# Tuning an antibody against a heavy-metal-associated domain

The target is a heavy-metal-associated domain-containing protein from Verrucomicrobiota. Its modelled binding site spans helices and neighbouring loops.

Target sequence: METNLQNDGTETRRIGIAGMTCEKCVRRVEKALRGVDGVRDVQVDLNSAVATVRFETARTNIASLHEALLQSGYRPSAEMPV

Starting antibody Fv: VH: QVQLVQSGAEVKKPGSSVKVSCKASGGAFRNLLISWVRQAPGQGLEWMGWISPFLDFTNYAQKFQGRVIITADESSNTAYMELNSLKSEDTAVYYCAKYAFFLDKDYPSVWTAAFDIWGQGTMVTVSS VL: DIVLTQTPLSLPVSLGDQASISCRSSQSLLNSYGGNSLHWYLQKPGQSPKLLIYKASNRFSGVPDRFSGSGSGTDFTLKISRVEAEDLGVYFCSQETYNFRSTFGAGTKLELK

Here is the predicted structure of the unmutated complex.
Amino acid sequence: METNLQNDGTETRRIGIAGMTCEKCVRRVEKALRGVDGVRDVQVDLNSAVATVRFETARTNIASLHEALLQSGYRPSAEMPV
Amino acid sequence: QVQLVQSGAEVKKPGSSVKVSCKASGGAFRNLLISWVRQAPGQGLEWMGWISPFLDFTNYAQKFQGRVIITADESSNTAYMELNSLKSEDTAVYYCAKYAFFLDKDYPSVWTAAFDIWGQGTMVTVSS
Amino acid sequence: DIVLTQTPLSLPVSLGDQASISCRSSQSLLNSYGGNSLHWYLQKPGQSPKLLIYKASNRFSGVPDRFSGSGSGTDFTLKISRVEAEDLGVYFCSQETYNFRSTFGAGTKLELK
């Protein structure tokens, strides 16, 4: 159902998060990602260790989301969810 | 370019505490991930912990858990490391350092981190 | 935590010699968290450490090409093709694989015979 590109000027991306082991971690990851200008929605799933982020492509990009996570002490993962 | 300038040398008695400052300039302080690393005379480097100023979120080495407090003050662009219950073996140079993040070309969503900028170090001497 | 073991701890050399320093990790550093998350620093006498090599084999800005890093997984090597006086000091390997919790090898002192 969800797409990477939408006609409202947003893109949705899924980002694996290393080291996310508790509900406090979920809240920190949410805060880090929502702190990026242009982010519209963040949903973080602890069990899969994945953040789903919808953002305005005119204002930000995936590299900025990765930087926000790194600067907050969380490493984006290359591992693909099943 | 980011620069990290630390407070001056300190002489302390056993059982007391020390608080070392690390002032950042030339970058967005809240976006830095800042570590403290110490080095006893003639010894190697020992990581103590890091802080994310934006999240006020710390991660401490197990050895120092309960004795170290790392804080950040965004208004002064300064990180602090406080070490309590000092002992003679805490005599060391204390460095602050920031991570730089490097993209892995083979795995473009994966990043590595290394300390690219270090403070000048602060000698803390614990003696009776 | 990941333990890094450096050998040798002391490496006496003459200027112009080739030097080789080993770093062995207690766990593989090859994974999606940053590939080979192994870095090398040089600390000259009286100075702060300085980054030389990141991700096992990449020279940091301004580092001469006589320095090279190699290795993968658990075994890593730093080589200096021709030692110069400015290369003397202590070399440390480091890693930060899990949660940016850094650890360092004990160091290898490169010194004149």

Antibody residues are marked HC (heavy chain) or LC (light chain) and numbered sequentially along each chain; unmarked residues are the target's. All structures and binding outcomes here are computer predictions, not measurements.

At the start, the heavy chain's binding loops (CDRs) cover the helices around R28, K31 and L70 and reach the loop at G73, while CDR-L3 holds R75. Each trial mutates the current lead, initially this design, and is compared with it.

## 1. What do HC L33E and LC F100I do?

Predicted affinity is far lower. In the current lead, HC L33 in CDR-H1 rests on G73, and LC F100 in CDR-L3 covers L70, G73 and R75. The variant cannot be placed reliably, but burying a charge or losing the ring could spoil this patch.

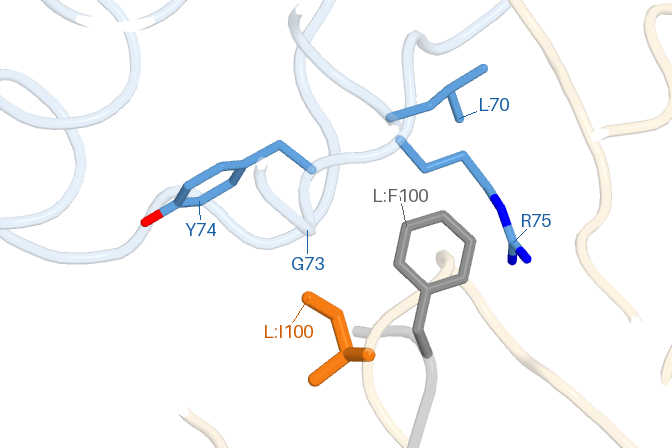
LC F100I is overlaid on the earlier pose near L70, G73 and R75, with the old side chain gray, the new one orange and target residues blue. Only one of the repeated predictions is pictured each time, with dashes for its possible hydrogen bonds; the text follows the consensus of the predictions, so the two can differ.

## 2. How do HC F57M and LC Y33G fare?

This variant is expected to be a much weaker binder, and its pose is uncertain. HC F57 in CDR-H2 lies against R28 and Y74, where flexible methionine may replace a flat ring poorly. LC Y33 has no stable contact, though glycine could loosen CDR-L1.

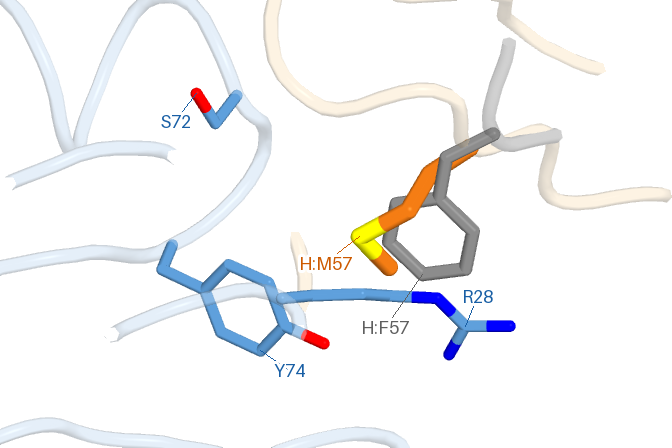
HC F57M is overlaid on the earlier pose beside R28, S72 and Y74.

## 3. What follows from HC L33Y and HC F101N?

Predicted affinity falls sharply, and no dependable pose emerges. Tyrosine may crowd G73 where leucine fits, while small, polar asparagine probably cannot reproduce the packing of HC F101, in CDR-H3, against L70 and Q71.

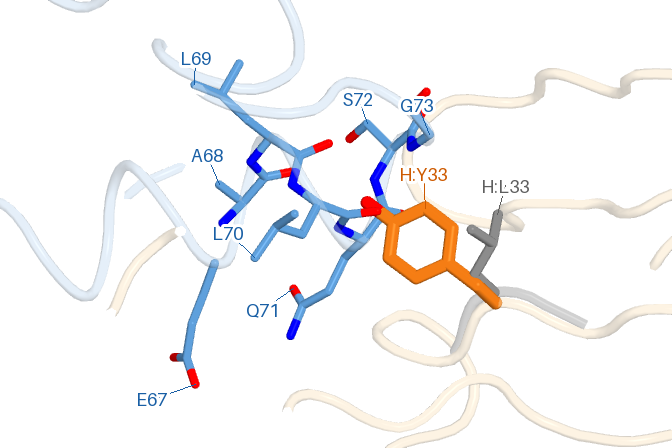
HC L33Y is superimposed on the earlier pose near L70, Q71 and G73.

## 4. What about HC L33R with HC S109A?

A far weaker binder is expected, with no trustworthy placement. HC S109 in CDR-H3 only grazes H66 and P76 through A78. Suspicion therefore falls on the long, charged arginine beside G73, although the pair does not isolate it.

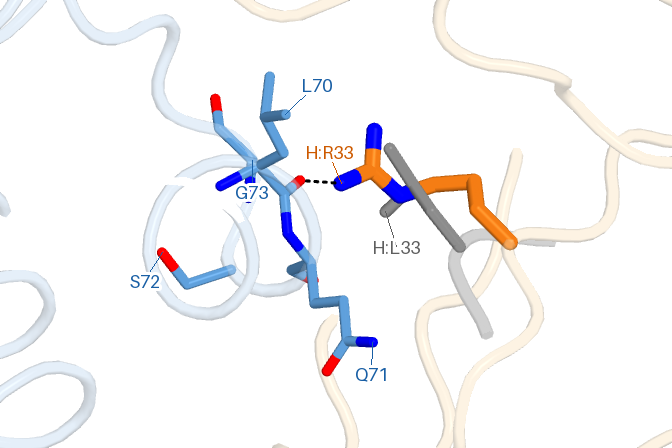
HC L33R is shown with L70, Q71, S72 and G73.

## 5. What comes of HC V110A and LC S32T?

Predicted affinity is about the same, and the current lead stays. Neither original residue, in CDR-H3 and CDR-L1 respectively, touches the target steadily; the new threonine just brushes E79. HC W111 leaves H66 and trades its backbone hydrogen bond to R75 for packing, while LC E96 loses its salt bridge to R75. The contacts do not explain why these losses are tolerated.

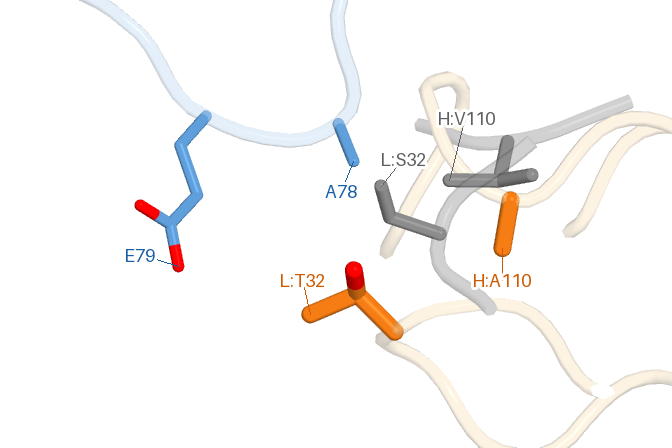
LC S32T and HC V110A appear with A78 and E79, the old binder overlaid on the new pose.

## 6. How do HC F101Y and LC F100E affect binding?

Predicted affinity is much lower, with the pose unresolved. Both phenylalanines contact L70 in the current lead. A hydroxyl on one and a carboxylate replacing the other may be costly to bury beside that nonpolar side chain, even with positive R75 nearby.

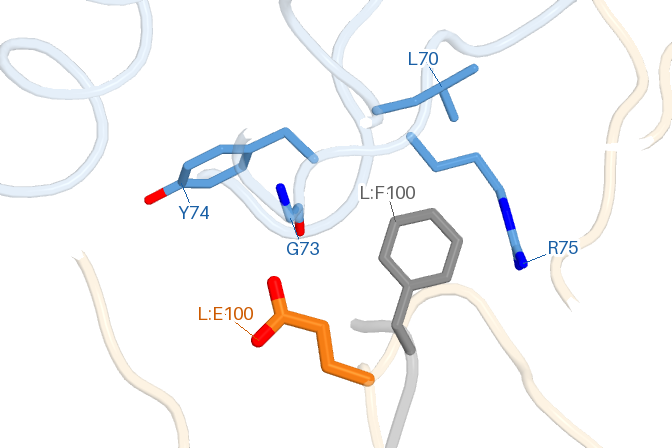
LC F100E is laid onto the earlier pose beside L70, G73 and R75.

## 7. What happens with LC S32H and LC E96W?

The pair is expected to give a much weaker binder, and it cannot be positioned reliably. LC S32 has no steady partner, whereas LC E96 in CDR-L3 pairs with R75. Tryptophan removes that charge and adds bulk, a plausible cause.

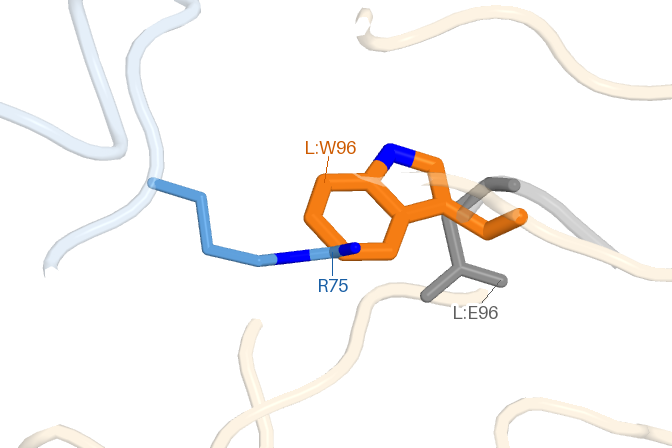
LC E96W is overlaid on the earlier pose next to R75.

## 8. And with LC S32R and LC E96D?

Predicted affinity is lower. LC R32 gains a salt bridge to E79, and LC D96 keeps the bridge to R75 while adding a backbone hydrogen bond. These favorable-looking contacts do not account for the decline.

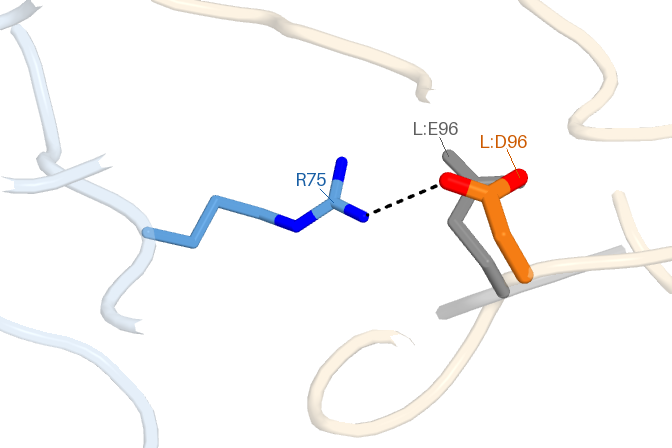
LC E96D is shown with R75.

## 9. What do HC S109F and LC Y98E change?

Predicted affinity is higher, and this variant becomes the current lead. Where serine only skims the surface, HC F109 packs against H66 and E79. In CDR-L3, LC Y98 has no stable contact, but LC E98 meets A18 and makes a backbone hydrogen bond to R75. Either mutation may help by extending the interface.

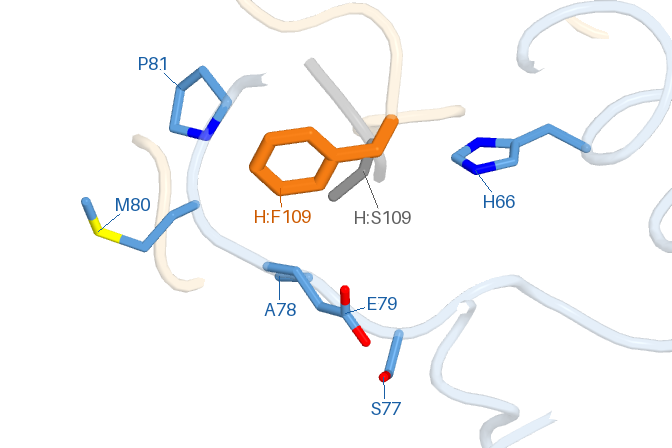
HC S109F is shown with H66, S77, A78 and E79.

## 10. How do HC F54Y and LC F100Q compare?

A weaker binder is expected. HC Y54 in CDR-H2 keeps phenylalanine's contacts with K31 and adds G35. LC Q100 hydrogen-bonds to the L70 backbone and still touches G73, but gives up the ring's packing against L70, Y74 and R75. The LC E96 salt bridge and the CDR-H1 contacts with Q71 and G73 also disappear, suggesting that the ring supports its surroundings.

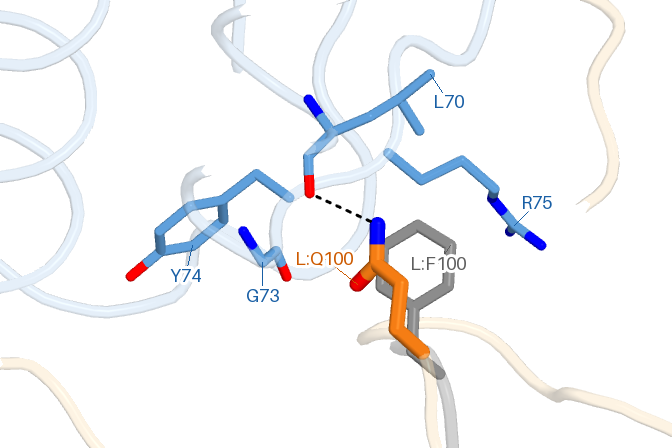
LC F100Q is shown with L70, G73, Y74 and R75.

## 11. Where do HC F57L and LC Y33S take the design?

Predicted affinity drops steeply. HC L57 still reaches R28 and Y74, but LC S33 loses the A78 contact that tyrosine makes in the current lead. CDR-L3 also loses its A18 contact, the LC E96 salt bridge and the LC T97 hydrogen bond to R75. One or both rings may help seat the antibody.

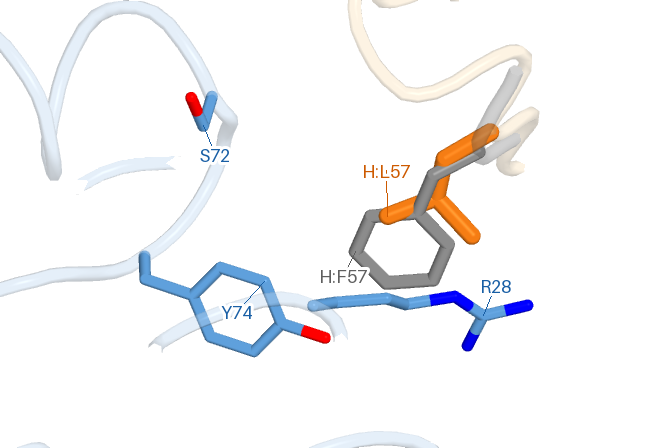
HC F57L is shown with R28, S72 and Y74.

## 12. What results from HC L55Q and LC E98F?

The variant is expected to be a stronger binder and becomes the current lead. In CDR-H2, HC Q55 gives up leucine's K31 contact but still packs against R28 and S72, adding hydrogen bonds to S72 and the R28 backbone. Nearby, HC S52 gains a hydrogen bond to the Q71 backbone.

LC F98 keeps the A18 contact and the backbone bond to R75, and also reaches G19, so a negative charge seems unnecessary there. The amide's hydrogen bonding, the ring's broader surface or both may supply the gain.

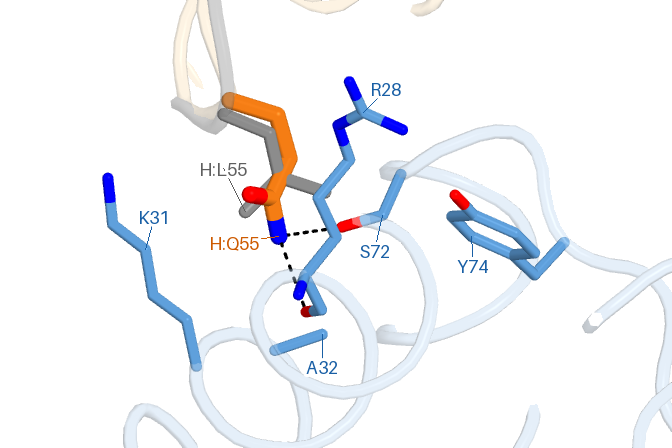
HC L55Q is shown with R28, K31 and S72.

## 13. What is the effect of HC N31F and HC L33Y?

Predicted affinity is far lower, with no reliable pose. In the current lead, HC N31 and HC L33 sit against Q71 and G73 respectively. Aromatic rings may need more room than CDR-H1 has here.

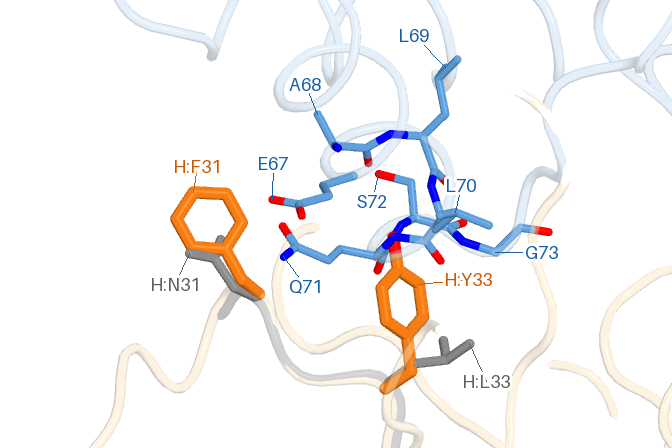
HC N31F and HC L33Y are overlaid on the earlier pose near Q71, S72 and G73.

## 14. How do HC Q55W and LC S32V play out?

A much weaker binder is expected. HC W55 lies against K31, A32 and S72, without glutamine's hydrogen bonds. HC F54 loses K31, and HC F57 exchanges Y74 for K31 and S72. Since LC V32, like serine, makes no steady contact, rearrangement of CDR-H2 around the bulky tryptophan is the likelier cause.

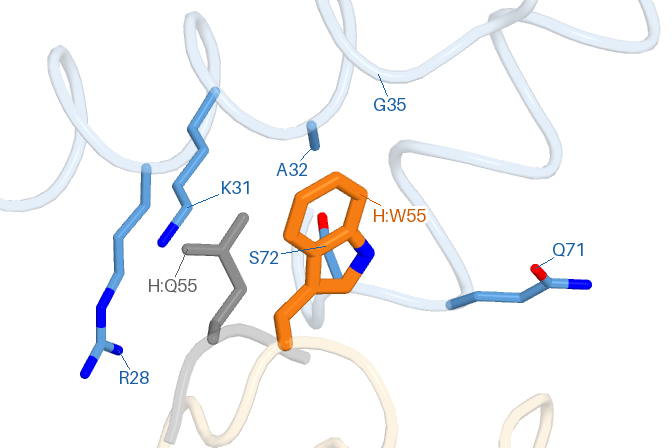
HC Q55W is shown with R28, K31, A32 and S72.

## 15. What about HC S52L with LC F98I?

Predicted affinity is much lower, and the placement is uncertain. HC S52 nestles against S72 and bonds to the Q71 backbone; leucine is larger and lacks the hydroxyl. Isoleucine may also cover A18 and G19 less well than phenylalanine.

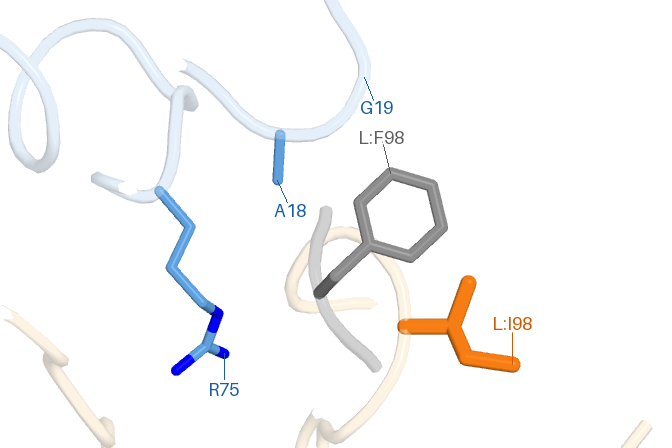
LC F98I is superimposed on the earlier pose beside A18, G19 and R75.

## 16. What do HC Q55L and HC F101P bring?

The variant is expected to be a far weaker binder and has no dependable pose. Leucine cannot make glutamine's side-chain hydrogen bonds to R28 and S72, but earlier leads accommodate it. That points toward proline, which removes the ring lying on L70 and Q71 and may distort CDR-H3.

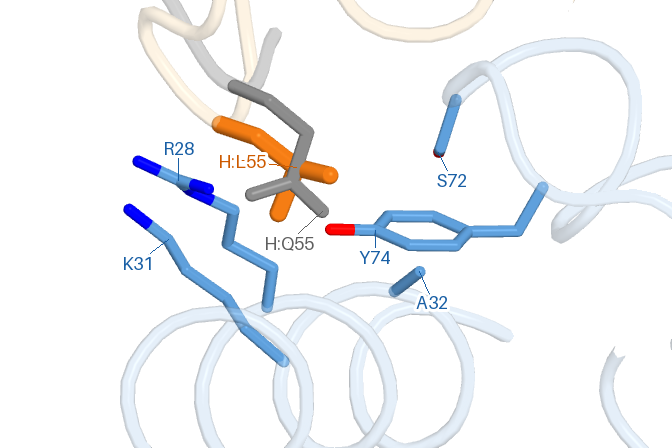
HC Q55L is shown with R28, K31 and S72.

## What does this target want from a binder?

The best design comes from trial 12 and carries HC L55Q, HC S109F and LC Y98F, the last by way of glutamate. Its predicted affinity is far higher than the starting design's, and its interface is modelled with confidence.

Final sequence: VH: QVQLVQSGAEVKKPGSSVKVSCKASGGAFRNLLISWVRQAPGQGLEWMGWISPFQDFTNYAQKFQGRVIITADESSNTAYMELNSLKSEDTAVYYCAKYAFFLDKDYPFVWTAAFDIWGQGTMVTVSS VL: DIVLTQTPLSLPVSLGDQASISCRSSQSLLNSYGGNSLHWYLQKPGQSPKLLIYKASNRFSGVPDRFSGSGSGTDFTLKISRVEAEDLGVYFCSQETFNFRSTFGAGTKLELK

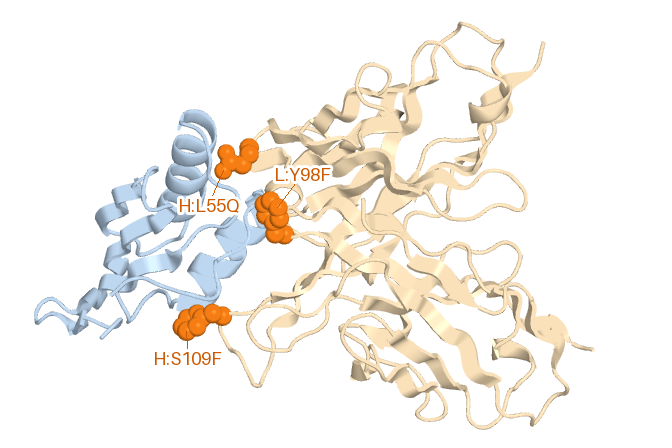
The final complex shows the target in pale blue and the antibody in pale orange, with side chains that differ from the start as orange spheres.

The predictions favor a nonpolar, largely aromatic core over L70 and G73, formed by HC L33, HC W50, HC F101, HC W111 and LC F100. Beside it, R75 takes a salt bridge from LC E96 and backbone hydrogen bonds from CDR-L3 and HC W111.

Along R28, K31 and S72, they favor rings at HC 54 and HC 57, with small, polar HC S52 and hydrogen-bonding HC Q55. At the edges, they favor aromatic side chains: HC F109 on H66, LC F98 on A18 and G19, and LC Y33 on A78.

Because the mutations come in pairs, these individual preferences remain inferences. The predictions argue against charge or extra bulk at HC 33, bulky replacements at HC 52 or HC 55, replacing LC E96, and giving up phenylalanine at HC 57, HC 101 or LC 100.